Client: What surface of the target does this binder cover?

Consultant: The target is a DNA-binding NtrC family response regulator from Alphaproteobacteria, possibly just one domain of it. The binder covers a helix bearing both hydrophobic and acidic side chains, the acidic loop leading into it, and a neighbouring proline-containing loop. All structures and binding outcomes here are computed, not measured.

Client: Here is the target sequence: MIAIKGSCWMETSTIPFALVVDDDPIILMDACDILENVGFRCHSADDGDAAKEMLPGHADGITLLFSDVEMPGDTNGFALAHHVSTHWPWIEIVIASGNVKPAPGDMPEKATFIGKPFSAALVHEHLREKMPEGKKPEPLRKAV

And here is the starting design, a 64-residue minibinder: PDREIELLQQIFAAWDEIKALRRQGSSGGIRRRVRELEALRVRLYIELLAYRAEMARRAARAAQ

In silico complex, binder last:
């Protein structure tokens, strides 16, 4: 039982989950740490196939997919992004890569791209600018 | 900020090298180089976490 007082947590955002997908275990942990510091809770997957398997059971709480492009298996990050946009269109999609730049049609129209390497500040700024206010955790919604 | 990006660049570059080596095979020389790169990446990540912790401590002191 939670005493609800004063914060806009309950009125302006649900505490959201992000799904982080990256085959690099260090960057996966680091991206999760960055997103948790800005107010997300995290699910993680080490490739696109694993992400596709977990999504049906967890999607209701997820507002952000943060995914690498180049991953082993049958589902790279572009394919994952299209799959998610089709099945769970409320999930905002950010694609991160340093080795592959998107061409027209590579990503869903509403997805955005961030370059690797990404610092905590770069991710924070990108999400503040690109995510709808209702899908942001409270720290990202700071007044300008 | 420059230090954080510098560490991240090295972490990412080492990962790209690991992936390239693994595509070449799994000879003893390749496995040894991959192990060296993994050790480097762990050390760099520890430095990154320490750097961020120090910056957070400095920010907290400045706010007092």
């Amino acid at each position: 039982m939670i005493a609800i007082k004063g914060s806009c947590w309950m009125e302006t955002s649900t505490i959201p989950f992000a799904l982080v997908v990256d085959d690099d275990p260090i960057i996966l942990m680091d991206a999760c740490d960055i997103l948790e510091n800005v107010g997300f809770r995290c699910h993680s997957a080490d490739d696109g196939d694993a992400a596709k398997e977990m999504l049906p059971g967890h999607a209701d709480g997820i507002t952000l997919l943060f995914s690498d492009v180049e991953m082993p298996g049958d589902t790279n990050g572009f394919a994952l992004a299209h799959h998610v946009s089709t099945h769970w269109p409320w999930i905002e999609i950010v694609i991160a890569s340093g080795n592959v730049k998107p061409a027209p049609g590579d990503m869903p129209e509403k997805a955005t791209f961030i370059g690797k390497p990404f610092s905590a500040a770069l991710v924070h700024e990108h999400l503040r600018e690109k995510m709808p206010e209702g899908k942001k955790p409270e720290p990202l919604r700071k007044a300008v | 900020p420059d230090r954080e990006i510098e560490l991240l660049q090295q972490i990412f570059a080492a990962w790209d090298e690991i992936k390239a080596l693994r595509r070449q095979g799994s000879s003893g020389g390749i496995r040894r180089r991959v192990r060296e790169l993994e050790a480097l990446r762990v050390r760099l990540y520890i430095e990154l976490l320490a750097y961020r912790a120090e910056m957070a401590r400095r920010a907290a002191r400045a706010a007092q």

Could R41G+E47Q give it a tighter hold on the target?

Consultant: No, the predicted hold stays similar. On the binder's second helix, Arg41 forms a salt bridge with target Asp24 and packs against Ile26, which glycine only grazes. Binder position 47 makes no lasting contact either way. Binder Ile11 gains packing on target Ile27, perhaps compensating. The starting design remains the parent, the best design so far and the one each trial builds on.

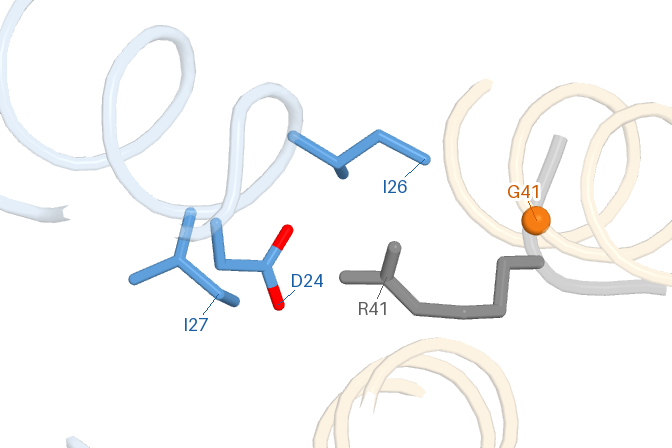
R41G near target Asp24, Ile26 and Ile27, with the old side chain gray, the new one orange and target residues blue. In every panel, a dashed line is a polar contact in that particular model; the description keeps to bonds found in a majority of the models.

Client: My colleague thinks W15K+Y45V binds more poorly than the parent. Is that true?

Consultant: Yes, far more poorly in the prediction, with no reliable docking. Binder Trp15, on the first helix, lies against target Asp23, Asp24 and Pro25, while Tyr45, on the second, covers Ile26, Met29 and Asp30. Both broad rings disappear together, so I cannot say which loss matters more.

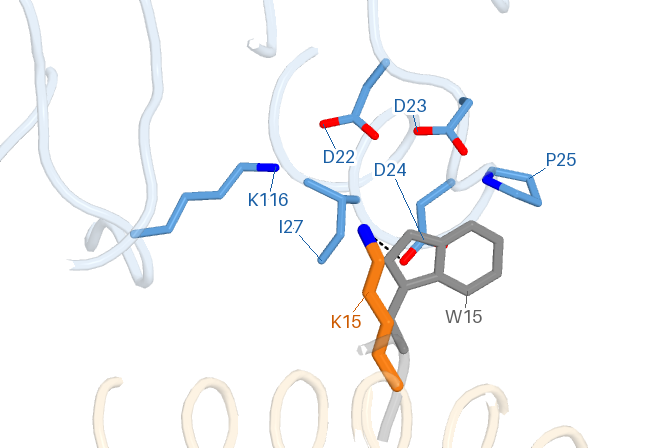
W15K beside target Asp23, Asp24 and Pro25.

Client: Tell me whether E4T+L8V+V42A affects binding.

Consultant: It seems to: predicted binding weakens sharply, and the binder's placement becomes uncertain. Its Glu4 rests on target Ser119 and hydrogen-bonds to the backbone of Ala120, which threonine may be too short to reach. Binder Leu8 only brushes the Pro117 loop and Asp30, and Val42 brushes Ile26, but shrinking them could contribute.

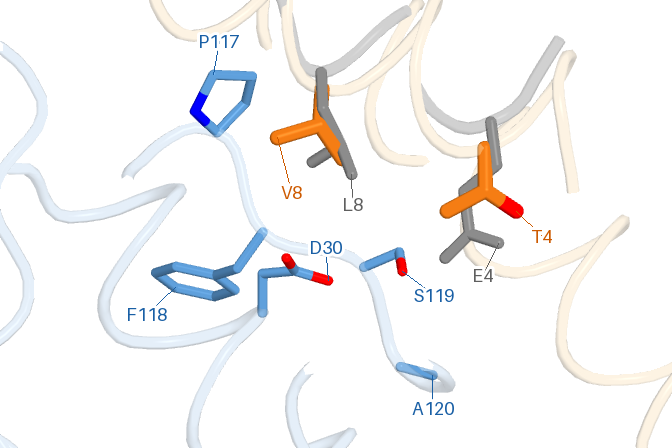
L8V and E4T near target Pro117, Ser119 and Ala120.

Client: Does Q9F+W15R improve affinity?

Consultant: No, predicted affinity drops steeply, leaving no trustworthy pose. In the parent, Gln9 packs against target Pro117, and Trp15 against the acidic loop. Arginine might seem suited to those aspartates, but its charge may not replace a broad ring that also covers Pro25.

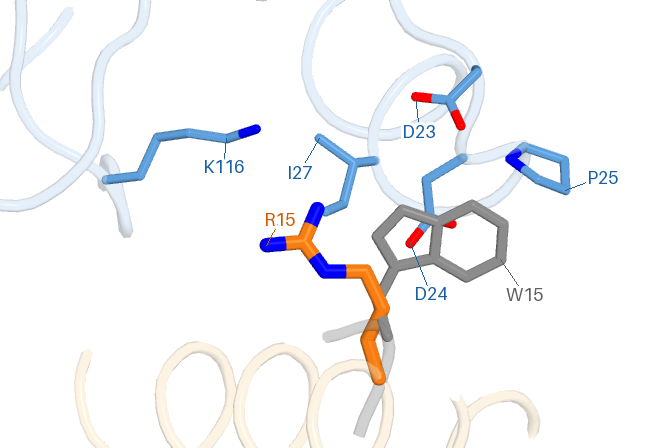
W15R beside target Asp23, Asp24 and Pro25.

Client: Is E4N+Q9V a poorer binder than the parent?

Consultant: Yes, it is predicted to be poorer. Binder Val9 still packs on target Pro117, but the shorter Asn4 loses Glu4's contact with Ser119 and its hydrogen bond to Ala120. That makes position 4 the likelier cause.

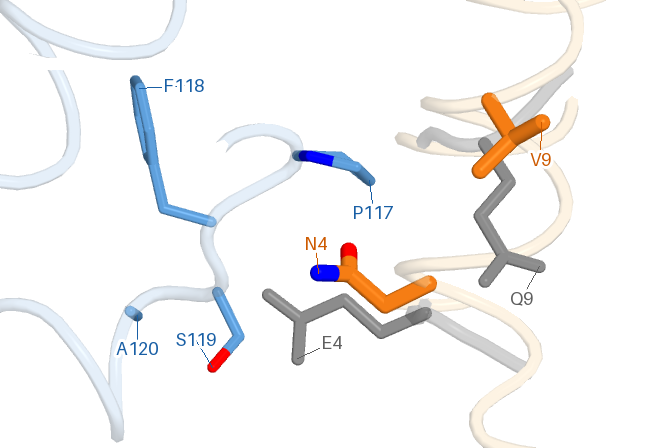
E4N and Q9V near target Pro117, Ser119 and Ala120.

Client: What is the expected affinity change for R41K+Y45W+L49Q?

Consultant: A large predicted decrease, without a dependable pose. Lysine keeps binder Arg41's charge, and Leu49 only skims target Asp33. I suspect tryptophan fits badly where Tyr45 meets the target helix, though the substitutions are not tested separately.

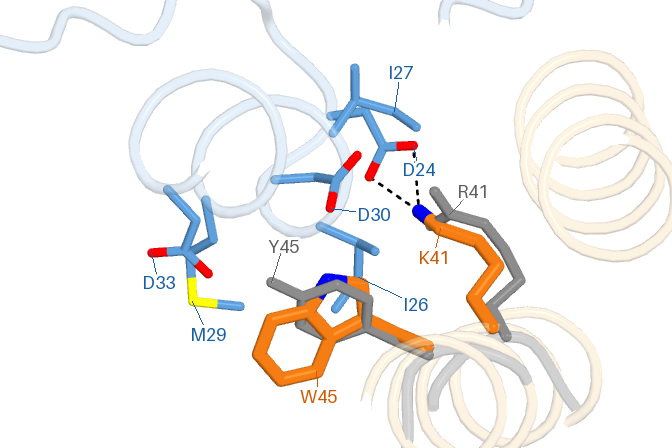
Y45W and R41K near target Asp24, Ile26, Met29 and Asp30.

Client: Could D2S+F12H+R41M tighten the hold?

Consultant: No, the modelled hold is far looser, and no convincing complex emerges. Binder Asp2, in the opening loop, has no stable contact. Phe12 lies against target Ile27, Lys116 and Pro117, a largely greasy patch that may suit histidine less, and methionine cannot form Arg41's salt bridge.

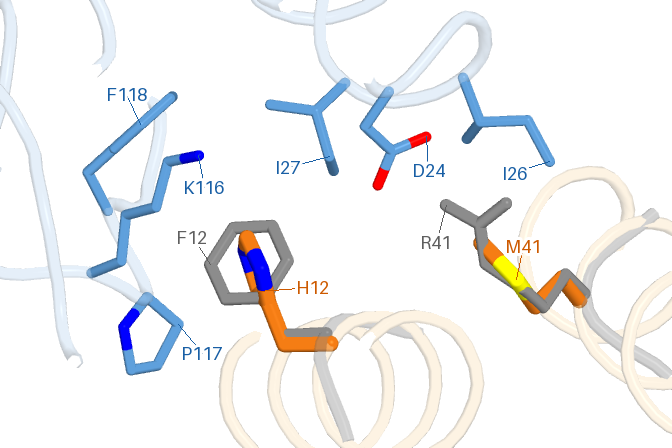
F12H and R41M near target Asp24, Ile26, Ile27 and Pro117, with the variant laid onto the parent's pose.

Client: Is my colleague right that I11L+D16N+Y45K binds more poorly than the parent?

Consultant: Yes, it is predicted to bind much more poorly, with its position unresolved. In the parent, Ile11 lightly touches target Ile26 and Ile27, and Asp16 hydrogen-bonds to Asn99. Their replacements are conservative, whereas lysine at 45 puts a flexible, charged chain where a ring covers target Ile26 and Met29, plausibly the greater disruption.

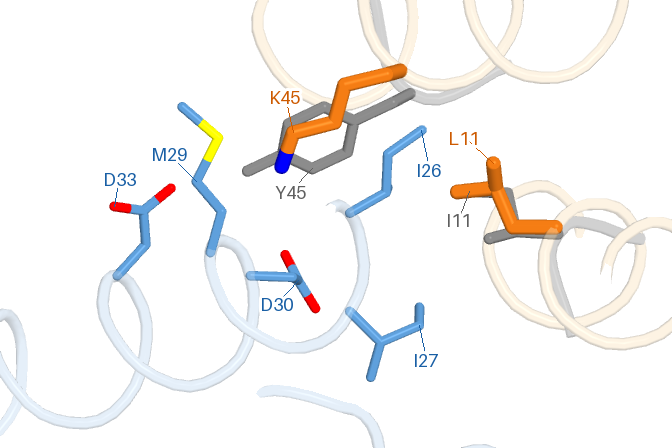
Y45K and I11L near target Ile26, Ile27, Met29 and Asp30.

Client: Tell me whether F12H+R41M+R61A affects binding.

Consultant: It seems to: computed binding weakens. Binder His12 gives up Phe12's packing and just grazes target Asp24. Met41 keeps the Ile26 contact without the salt bridge, and position 61 stays off the interface. Binder Lys19 gains a salt bridge to target Asp23 and Arg52 gains packing on Ile34, apparently not enough to compensate.

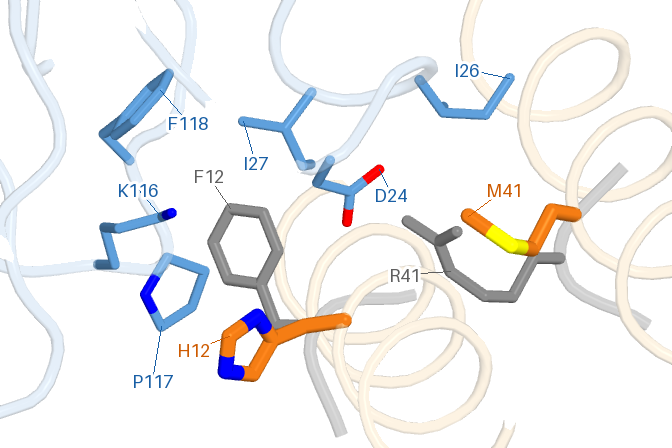
F12H and R41M near target Asp24, Ile26, Ile27 and Pro117.

Client: Does Q9Y+W15R improve affinity?

Consultant: No, predicted affinity falls a long way, and the docking is unreliable. This again trades binder Trp15's ring for arginine and puts an aromatic residue beside target Pro117. It strengthens my suspicion about losing tryptophan without isolating it.

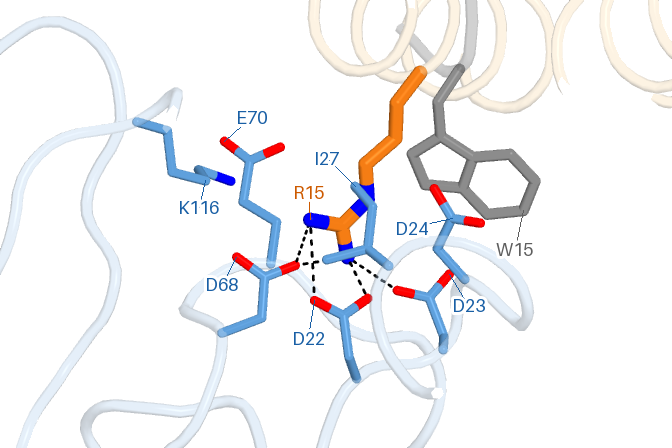
W15R near target Asp22, Asp23 and Asp24.

Client: Is I5E+Y45F a poorer binder than the parent?

Consultant: Yes, poorer by prediction. Binder Phe45 keeps tyrosine's packing on target Ile26, Met29 and Asp30, and Arg52 gains a salt bridge to Asp33. Glu5 loses Ile5's light touch on target Ser119. Either the missing hydroxyl or the new charge could be responsible; the contacts do not settle it.

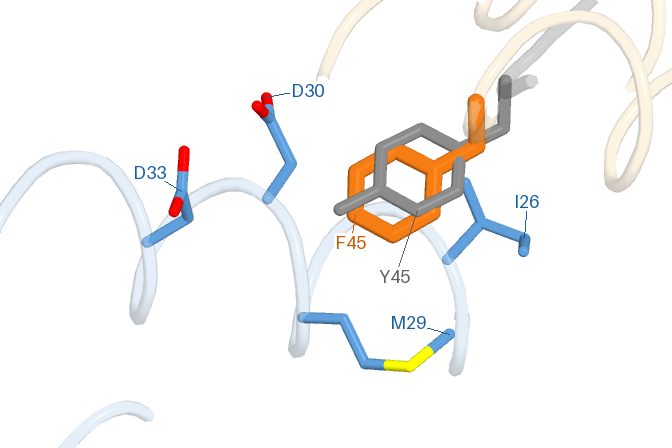
Y45F against target Ile26, Met29 and Asp30.

Client: What affinity change is expected for I5Y+Q9F+L48R?

Consultant: A predicted decrease, despite new contacts. Binder Tyr5 hydrogen-bonds to target Ser119, Phe9 retains the Pro117 packing, and Arg48 forms a salt bridge with Asp30, which leucine hardly reaches. Binder Phe12 adds target Phe118, and Arg52 pairs with Asp33. However, Glu4 loses its hydrogen bond to the target backbone, which may outweigh these gains.

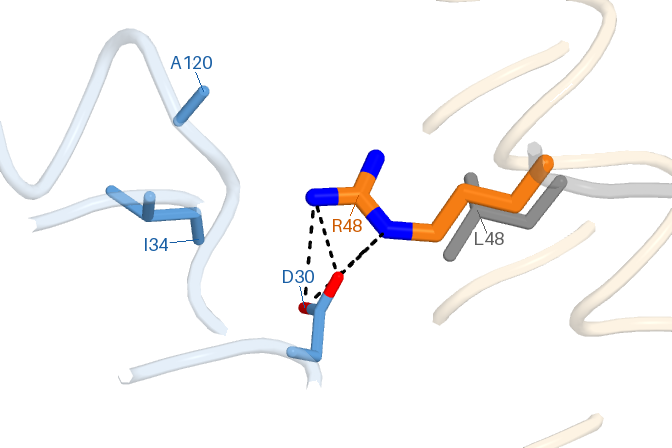
L48R near target Asp30, Ile34 and Ala120.

Client: Could Q24R+A53R give a tighter hold?

Consultant: Yes, the predicted hold is tighter, and this becomes the parent. Neither binder position contacts the target steadily, before or after. Elsewhere, binder Arg52 gains packing on target Ile34, while Gln9 leaves Pro117. Added positive charge may suit this acidic surface, but direct contacts do not explain the gain.

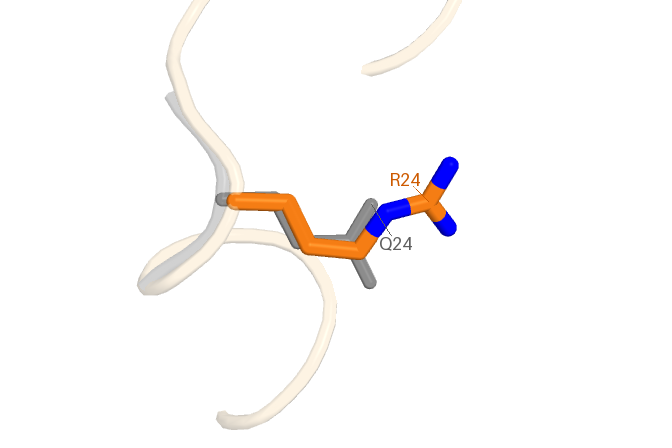
Q24R, with the earlier binder laid onto the variant's pose and no target residue close enough to draw.

Client: My colleague expects E4K+L8F+R41A to bind more poorly than the parent. Do you agree?

Consultant: Yes, the prediction is far poorer, with no credible pose. Lysine cannot accept the hydrogen bond that binder Glu4 presumably takes from target Ala120's backbone. Binder Leu8 now packs on Pro117, where phenylalanine may be too bulky, and alanine removes Arg41's salt bridge.

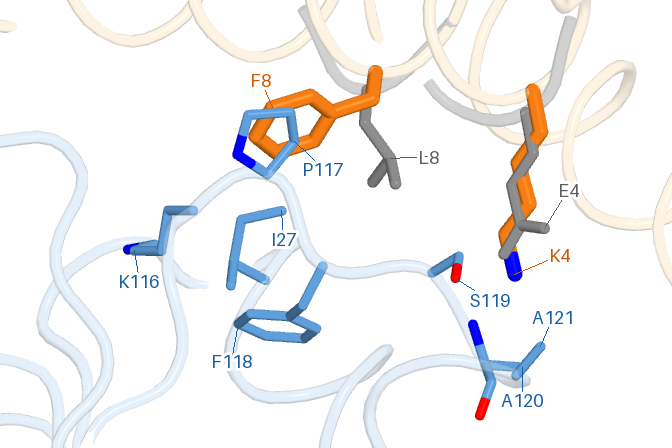
L8F and E4K near target Pro117, Ser119 and Ala120, with the variant laid onto the parent's pose.

Client: Tell me whether E4K+L8H affects binding.

Consultant: It seems to: modelled binding again weakens greatly, and the placement is uncertain. Binder Arg41 is intact this time, so changing positions 4 and 8 is enough. Alongside the charge reversal, a polar ring replaces the leucine against target Pro117.

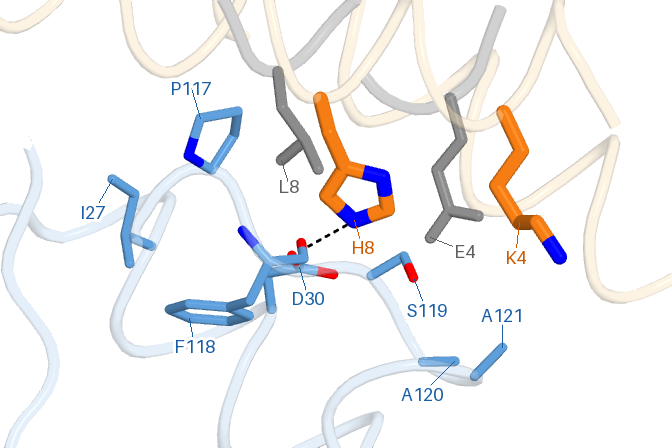
L8H and E4K near target Pro117, Ser119 and Ala120.

Client: Does F12S+A14S improve affinity?

Consultant: Yes, predicted affinity improves, and both substitutions carry forward. Binder Ser12 merely brushes target Ile27, giving up phenylalanine's packing, and position 14 makes no lasting contact. Meanwhile binder Ile11 packs on Ile27, Trp15 hydrogen-bonds to target Asp23, and Lys19 forms a salt bridge with that aspartate. A small residue may let the helix settle better than either phenylalanine or histidine allows, so lost packing alone probably does not explain the histidine results.

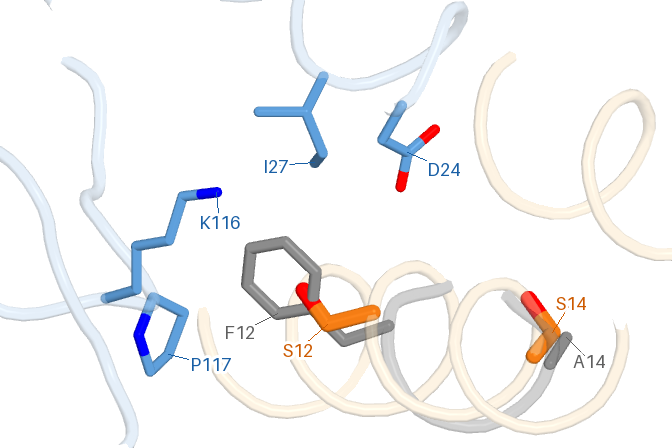
F12S and A14S near target Asp24, Ile27, Lys116 and Pro117.

Client: Is D2S+R41G+E47Q a poorer binder than the parent?

Consultant: No, it is predicted to be better, and becomes the new parent. Binder Gly41 again surrenders the salt bridge to target Asp24 and most contact with Ile26, while positions 2 and 47 stay out of steady contact. R41G+E47Q makes little difference in the first trial, so D2S or the changed background may matter. The contacts offer no explanation, though the net charge becomes more positive.

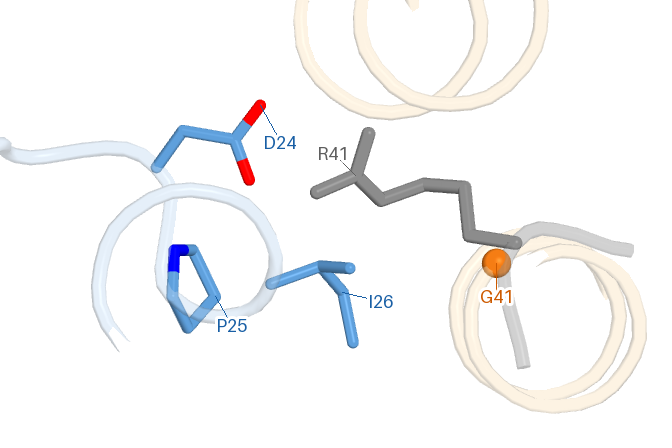
R41G near target Asp24, Pro25 and Ile26.

Client: What is the expected affinity change for E4Q+Y45E?

Consultant: A large predicted decrease, with no settled pose. Glutamine keeps binder Glu4's length but loses its charge, possibly weakening the bond to target Ala120. Glutamate at 45 removes the ring covering target Ile26 and Met29 and brings negative charge near Asp30. The parent stands.

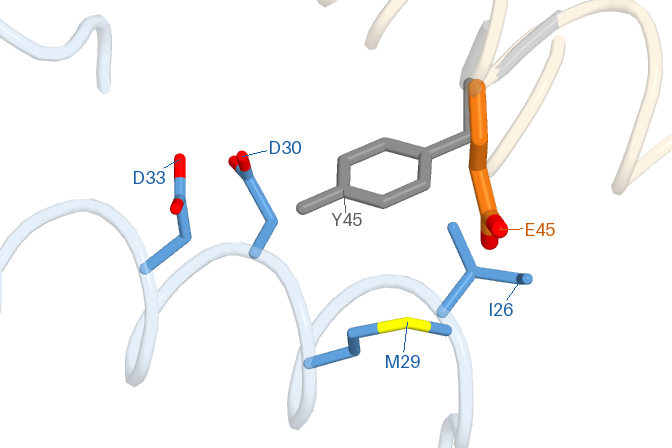
Y45E near target Ile26, Met29 and Asp30, with the variant laid onto the parent's pose.

Client: Which design comes out best?

Consultant: The one carrying D2S+F12S+A14S+Q24R+R41G+E47Q+A53R. It is predicted to bind far better than the start, with a confidently modelled interface. Its sequence is: PSREIELLQQISASWDEIKALRRRGSSGGIRRRVRELEALGVRLYIQLLAYRREMARRAARAAQ

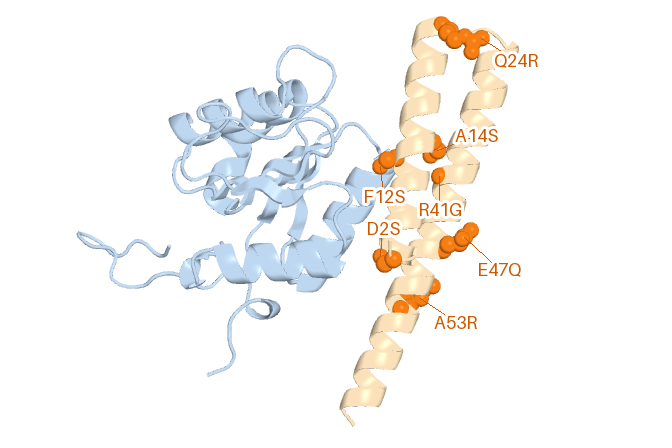
The final complex, with the target pale blue, the binder pale orange and side chains that differ from the start as orange spheres.

Client: What does this target want from a binder?

Consultant: The predictions favor glutamate at binder position 4, bonding to target Ala120's backbone, and aliphatic side chains at 5, 8 and 11, with the first two on Pro117 and the last on Ile26 and Ile27. They favor Trp15 against the target's Asp23 to Pro25 loop, with Lys19 pairing with Asp23. On the binder's second helix, they favor Tyr45 over target Ile26, Met29 and Asp30, and Arg52 pairing with Asp30 while packing on Ile34 and Ala120.

Binder position 12 can be small, Arg41's salt bridge appears dispensable, and extra positive charge away from the interface may help. Avoid replacing Glu4, Leu8, Trp15 or Tyr45, especially swapping those rings for charged chains. Every variant that alters one of them is predicted to bind worse, although each also carries another substitution, so their individual importance remains an inference.